# Designing an antibody against a Yersinia proteinase inhibitor

How does an antibody cover a surface where oily side chains lie beside acids and exposed backbone? Burying the first is favorable, but the others give up water and need polar partners in return. This site on the alkaline proteinase inhibitor of Yersinia ruckeri presents all three.

Target sequence: SSLVLPKVGDLSGQWQLQLNVSGAKICDIELKNTPITPDLIWHASGDTDCLSQLLGSAPQGWRPTPDGIMLTDETGSAVAFFERAQNGYENTLPDDAGVIVLRRVQE

Starting antibody variable domains: VH: EVQLVQSGAEVKKPGESLKISCKGSGYGPIVAFIGWVRQMPGKGLEWMGIIYIYISHIRYSPSFQGQVTISADKSITTAYLQWSSLKASDTAMYYCARTGVLLQLKYWGQGTLVTVSS VL: DIVMTQTPLSSPVTLGQPASISCRSSQSLLYKSGLNFVSWLQQRPGQPPRLLIYDHHSRASGVPDRFSGSGAGTDFTLKISRVEAEDVGVYYCMQSKHRPYTFGGGTKVEIK

All structures and effects here come from computation, with nothing measured at the bench. Antibody residues are labelled heavy or light, and the rest belong to the target. Numbering runs sequentially along each chain, without an antibody scheme. Each step edits the baseline, the best design so far.

Step 1. Heavy tyrosine 27, which grazes Gln53, goes to leucine. Three residues around Phe81 also change: light tyrosine 31 to valine, light lysine 32 to tyrosine and light leucine 35 to valine. The lysine forms a salt bridge with Glu83, and the light leucine touches Met70. Predicted binding is much weaker, and the baseline stays. Heavy Leu27 reaches Asp49, but the salt bridge disappears and neither valine reaches Phe81. Stripping this light-chain patch is a likely cause.

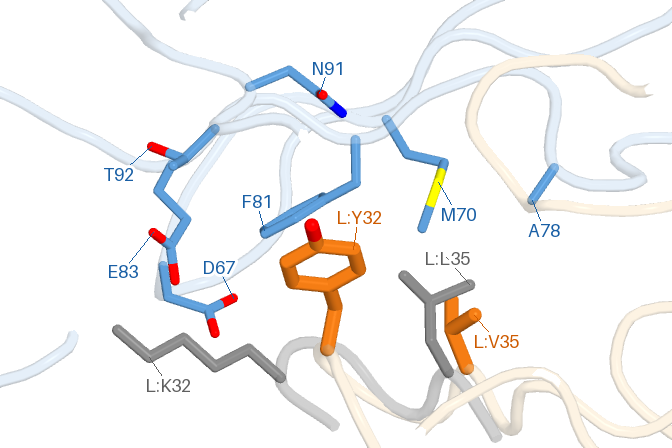
Light lysine 32 to tyrosine and light leucine 35 to valine, with old side chains gray, new ones orange, and target residues including Met70, Phe81 and Glu83 blue. Here and below, any dashes link polar atoms that lie close in one sampled model; the discussion ignores those that don't recur across predictions.

Step 2. The edits are heavy valine 31 to leucine, beside Leu54; heavy leucine 102 to isoleucine, against Ala78 and Val79; and light serine 33 to arginine, where the serine hydrogen-bonds to Thr65 and Asp67. The predicted effect is strongly negative, and the edits are dropped. No reliable pose emerges, so crowding by the long arginine is only a guess.

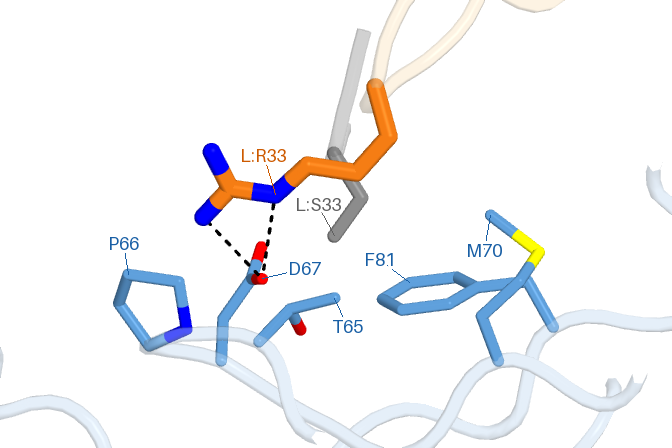
Light serine 33 to arginine, near Thr65, Asp67 and Phe81.

Step 3. Heavy valine 101, which touches Leu55, Ala80 and Leu93, goes to leucine. Light lysine 97, with no lasting contact, goes to arginine. Predicted affinity is higher, and both edits enter the baseline. Heavy Leu101 loses a backbone hydrogen bond to Leu55 but still rests against it and now reaches Ile100. Light Arg97 stays out of contact, so the longer reach into hydrophobic surface is the likelier explanation.

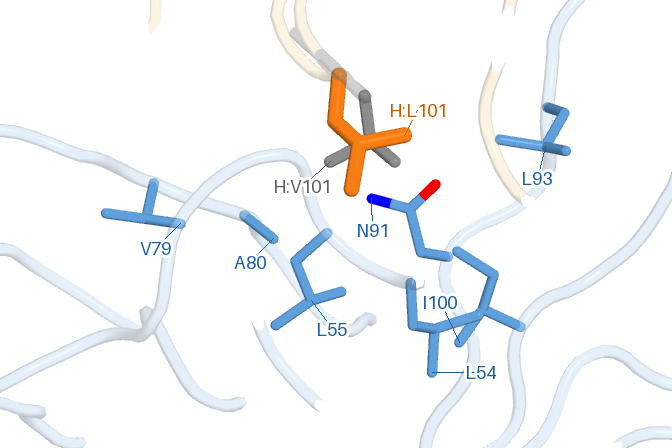
Heavy valine 101 to leucine, among Leu55, Ala80, Leu93 and Ile100.

Step 4. Heavy tyrosine 52, lying along Pro94, Asp95 and Ala97 and hydrogen-bonded to Asp95, goes to phenylalanine. Light phenylalanine 37, off the interface, goes to leucine. The pair is predicted to be neutral and is not kept. Heavy Phe52 touches Leu93 and Ala97 without the hydrogen bond, suggesting that the hydroxyl is dispensable.

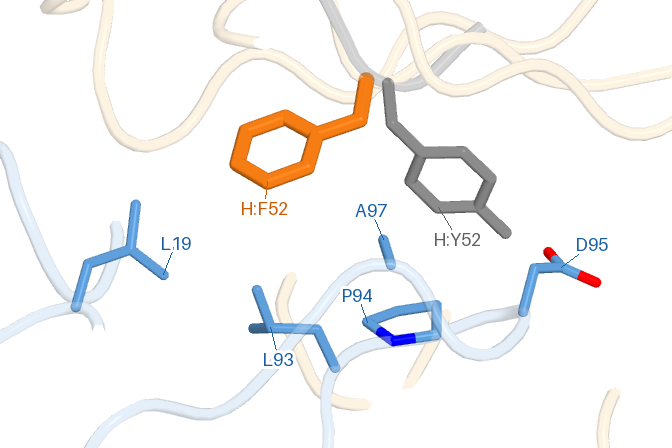
Heavy tyrosine 52 to phenylalanine, beside Leu93, Asp95 and Ala97.

Step 5. Heavy histidine 57, faintly touching Asp95 and Asp96, goes to lysine, and heavy leucine 103, against Pro94, goes to valine. This design is predicted to bind more weakly and is set aside. The lysine bonds to the Asp96 backbone, but the valine leaves Pro94, and light-chain hydrogen bonds to Ser77 and Ala78 vanish. Those losses may outweigh the gain.

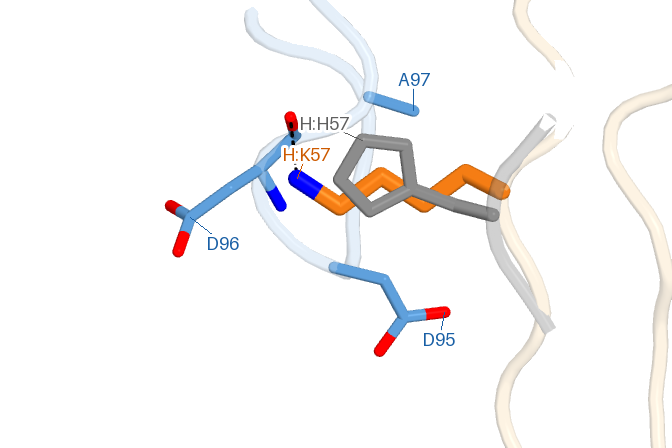
Heavy histidine 57 to lysine, beside Asp95, Asp96 and Ala97.

Step 6. Heavy phenylalanine 33, on Leu93, goes to aspartate, and heavy leucine 102, on Ala78, to tyrosine. Light tyrosine 54, bonded to the Ala78 backbone, goes to valine, and light arginine 99, paired with Asp95, to lysine. The set is predicted to be highly deleterious and is discarded. There is no trustworthy pose to inspect, though placing an acid against a leucine, near an acidic loop, is plausibly costly.

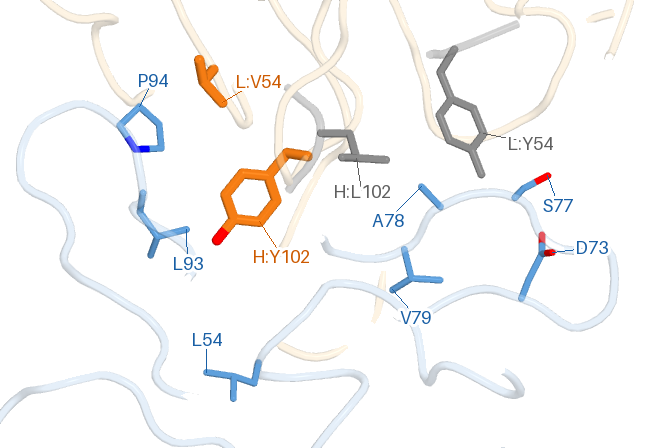
Heavy leucine 102 to tyrosine and light tyrosine 54 to valine, near Ser77, Ala78 and Val79.

Step 7. Heavy tyrosine 52, on the loop from Pro94 to Ala97, goes to valine. Light aspartate 55, which skims Ala78, goes to methionine. Predicted affinity is lower, leaving the baseline unchanged. The valine retains only Ala97, and the methionine makes no stable contact. Since phenylalanine is tolerated at heavy 52, valine may simply be too short.

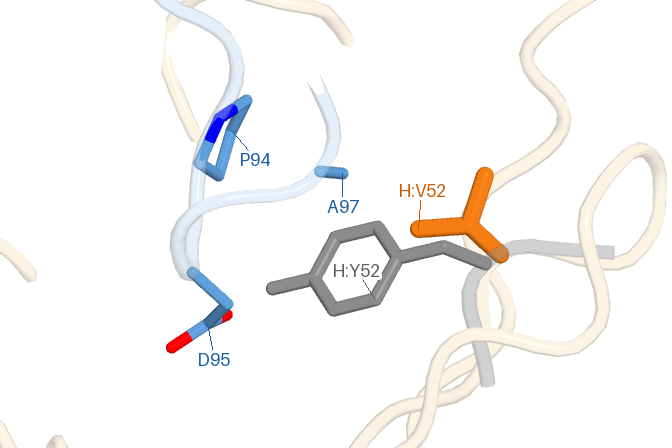
Heavy tyrosine 52 to valine, facing Pro94, Asp95 and Ala97.

Step 8. Heavy threonine 99, out of contact, goes to glycine; heavy leucine 101, on Leu55 and Ile100, to threonine; and heavy leucine 102, on Ala78, to phenylalanine. Light serine 33, bonded to Thr65 and Asp67, goes to glycine. The predicted effect is slightly negative, so none is kept. Heavy Thr101 bonds to the Val79 backbone but loses Ile100, and light Gly33 keeps only a backbone bond to Asp67. Heavy Phe102 spreads over Ala78, Val79 and Ala80, perhaps partly offsetting the losses.

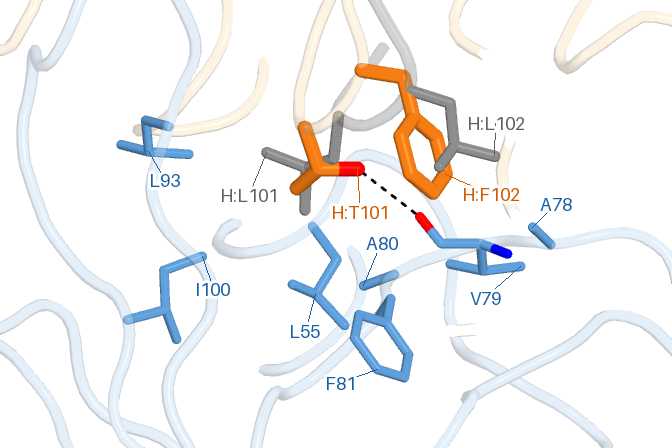
Heavy leucine 101 to threonine and heavy leucine 102 to phenylalanine, near Leu55, Val79 and Ala80.

Step 9. Heavy proline 29, with no lasting contact, goes to tyrosine; heavy tyrosine 54, on Leu19, to histidine; and heavy isoleucine 55, on Ala97, to asparagine. Predicted binding is stronger, and this becomes the baseline. Heavy His54 hydrogen-bonds to the backbone of Ala97, and heavy Asn55 to that of Asp96 and Ala97, while heavy Tyr29 brushes Gln53. Nearby, heavy Val31 gains a backbone bond with Gln53. Satisfying exposed backbone probably helps, though no single edit can take the credit.

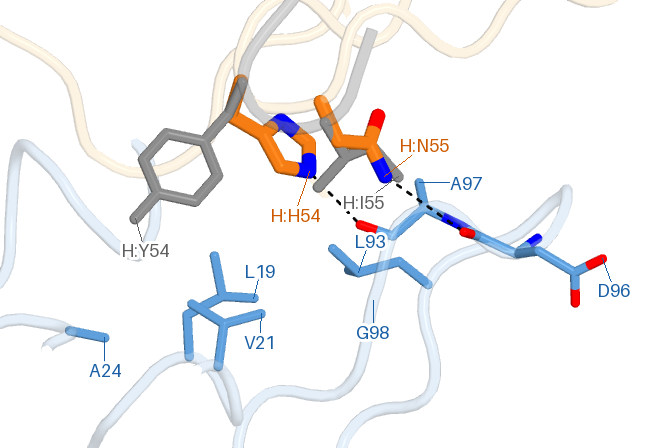
Heavy isoleucine 55 to asparagine and heavy tyrosine 54 to histidine, near Leu19, Asp96 and Ala97.

Step 10. Light serine 33, touching Thr65, Asp67 and Phe81, goes to glycine, and light arginine 99, salt-bridged to Asp95, goes to serine. Predicted affinity is about the same, and the baseline holds. Of their contacts, only the backbone bond to Asp67 survives. The lost polar interactions may do little more than repay the cost of displacing water.

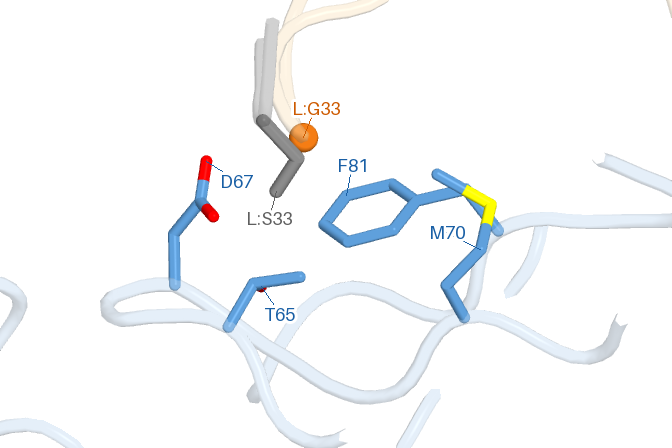
Light serine 33 to glycine, beside Thr65, Asp67 and Phe81.

Step 11. Heavy glycine 28, grazing Gln53, goes to threonine, and heavy alanine 32, out of contact, to asparagine. Heavy leucine 102, on Ala78, goes to phenylalanine, and heavy leucine 103, on Pro94, to glycine. The predicted effect is slightly positive, and all four carry forward. The threonine and asparagine add no contacts, and the glycine gives up Pro94. The ring covers Ala78, Val79 and Ala80, which may contribute, as may a new hydrogen bond from light Tyr31 to Glu83.

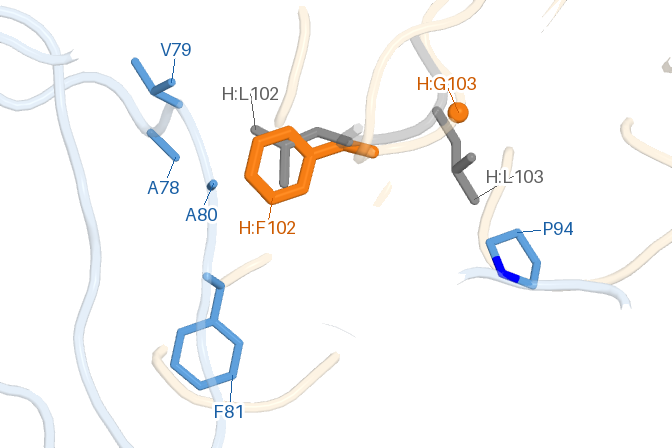
Heavy leucine 102 to phenylalanine and heavy leucine 103 to glycine, near Ala78, Val79, Ala80 and Pro94.

Step 12. Four edits face the loop from Leu93 to Ala97: heavy phenylalanine 33 to methionine, heavy tyrosine 52 to leucine, heavy histidine 57 to lysine and light arginine 99 to asparagine. The phenylalanine touches Leu93, and the other three make polar contacts with Asp95. The combination is predicted to be neutral and is not adopted. The methionine loses Leu93, but the leucine still covers Asp95 and Ala97, the lysine pairs with Asp96, and the asparagine bonds to Asp95. Gains and losses appear to cancel.

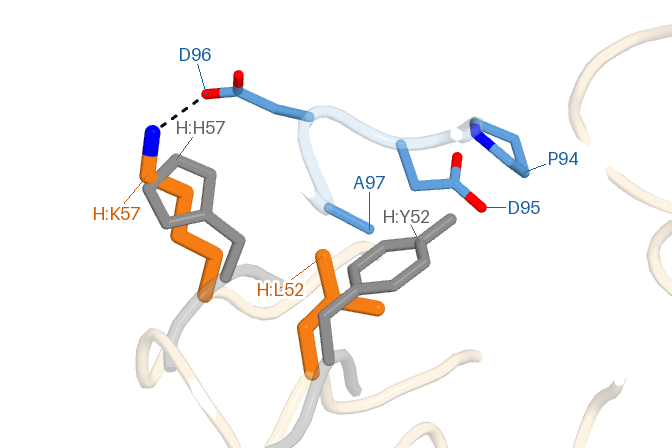
Heavy tyrosine 52 to leucine and heavy histidine 57 to lysine, along Asp95, Asp96 and Ala97.

Step 13. Heavy asparagine 55, bonded to the Asp96 and Ala97 backbone, returns to isoleucine. Heavy phenylalanine 102, spanning Ala78 to Ala80, returns to leucine. Predicted binding is essentially unchanged, so the baseline remains. The isoleucine touches Ala97 without hydrogen bonds, and the leucine reaches only Ala78. Neither replaced residue seems essential, although new bonds elsewhere, including heavy Lys106 to the Gly56 backbone, may compensate.

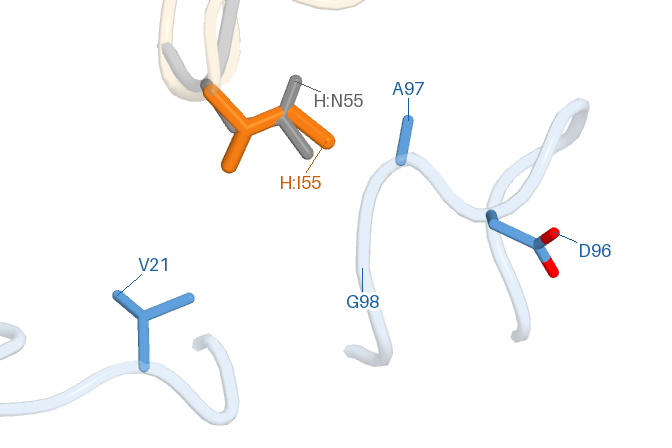
Heavy asparagine 55 to isoleucine, beside Asp96 and Ala97.

Step 14. Heavy phenylalanine 33, on Leu93, goes to tyrosine; heavy tyrosine 52, bonded to Asp95, to arginine; heavy histidine 54, bonded to Ala97, to tyrosine; and heavy phenylalanine 102, over Ala78 to Ala80, to tryptophan. The design is predicted to bind far more weakly and is dropped. The tryptophan keeps the same partners, but heavy Tyr33 shifts to Asp96 and Ala97, heavy Tyr54 moves to Val21, and heavy Arg52 scarcely meets the target. Heavy Ile30 also loses its backbone bond to Gln53. The damage probably lies in the first two heavy-chain loops.

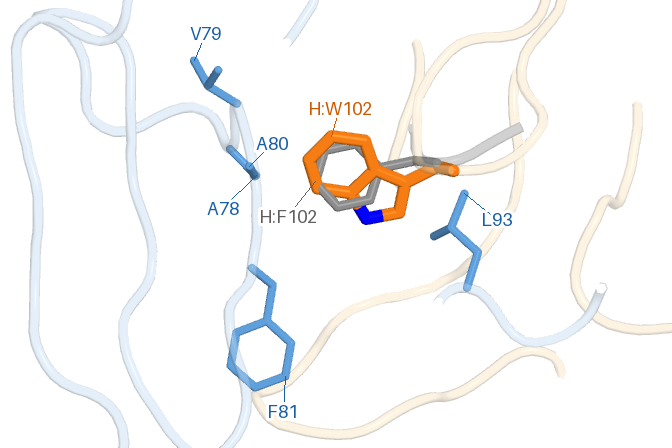
Heavy phenylalanine 102 to tryptophan, over Ala78, Val79 and Ala80.

Step 15. Heavy leucine 101, against Leu55 and Ala80, goes to threonine, and light arginine 99, touching Pro94 and paired with Asp95, goes to serine. The edits are predicted to be deleterious and are not kept. The serine makes no contact, and the threonine trades hydrophobic packing for a bond to the Val79 backbone. Because the same serine edit is tolerated in step 10, the threonine is the likelier cause.

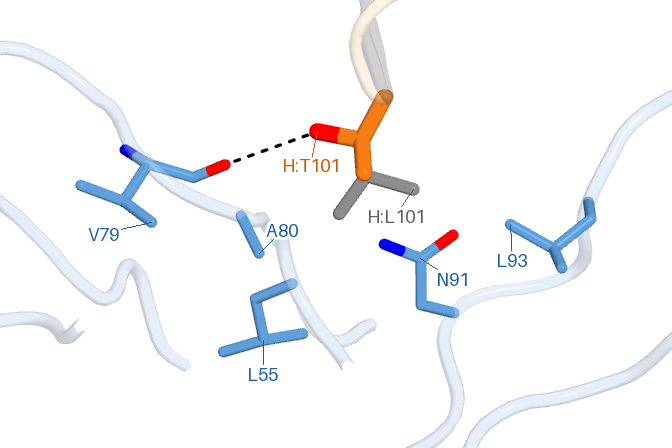
Heavy leucine 101 to threonine, near Leu55, Val79 and Ala80.

The best design is the baseline from step 11, combining the edits of steps 3, 9 and 11. Its modelled interface is confident, and its predicted binding is far stronger than at the start.

Final sequences: VH: EVQLVQSGAEVKKPGESLKISCKGSGYTYIVNFIGWVRQMPGKGLEWMGIIYIHNSHIRYSPSFQGQVTISADKSITTAYLQWSSLKASDTAMYYCARTGLFGQLKYWGQGTLVTVSS VL: DIVMTQTPLSSPVTLGQPASISCRSSQSLLYKSGLNFVSWLQQRPGQPPRLLIYDHHSRASGVPDRFSGSGAGTDFTLKISRVEAEDVGVYYCMQSRHRPYTFGGGTKVEIK

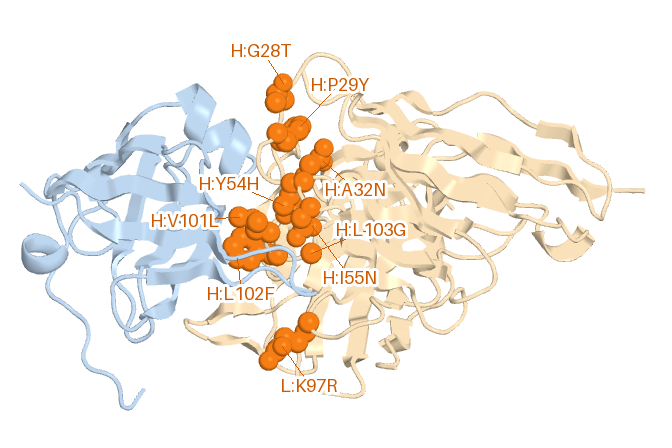
The final complex, with the target pale blue, the antibody pale orange and side chains that differ from the start as orange spheres.

What does this target want? Every step combines edits, so the lessons are inferences. The predictions favor a hydrophobic center, with leucine at heavy 101 against Leu55 and phenylalanine or leucine at heavy 102 on Ala78. On one flank, they favor keeping light Tyr31 and light Leu35 around Phe81, with positively charged light Lys32 facing Glu83. On the other, heavy Ile30 and heavy Val31 cover Leu54 and pair with the Gln53 backbone. The loop from Pro94 to Ala97 suits a sizeable uncharged side chain at heavy 52 and accepts hydrogen-bond donors at heavy 54 and 55, while its salt bridge to light Arg99 appears optional.

The predictions disfavor designs with threonine at heavy 101, valine or arginine at heavy 52, or valines at light 31 and 35. Aspartate at heavy 33 and arginine at light 33 are also suspect, on thinner evidence.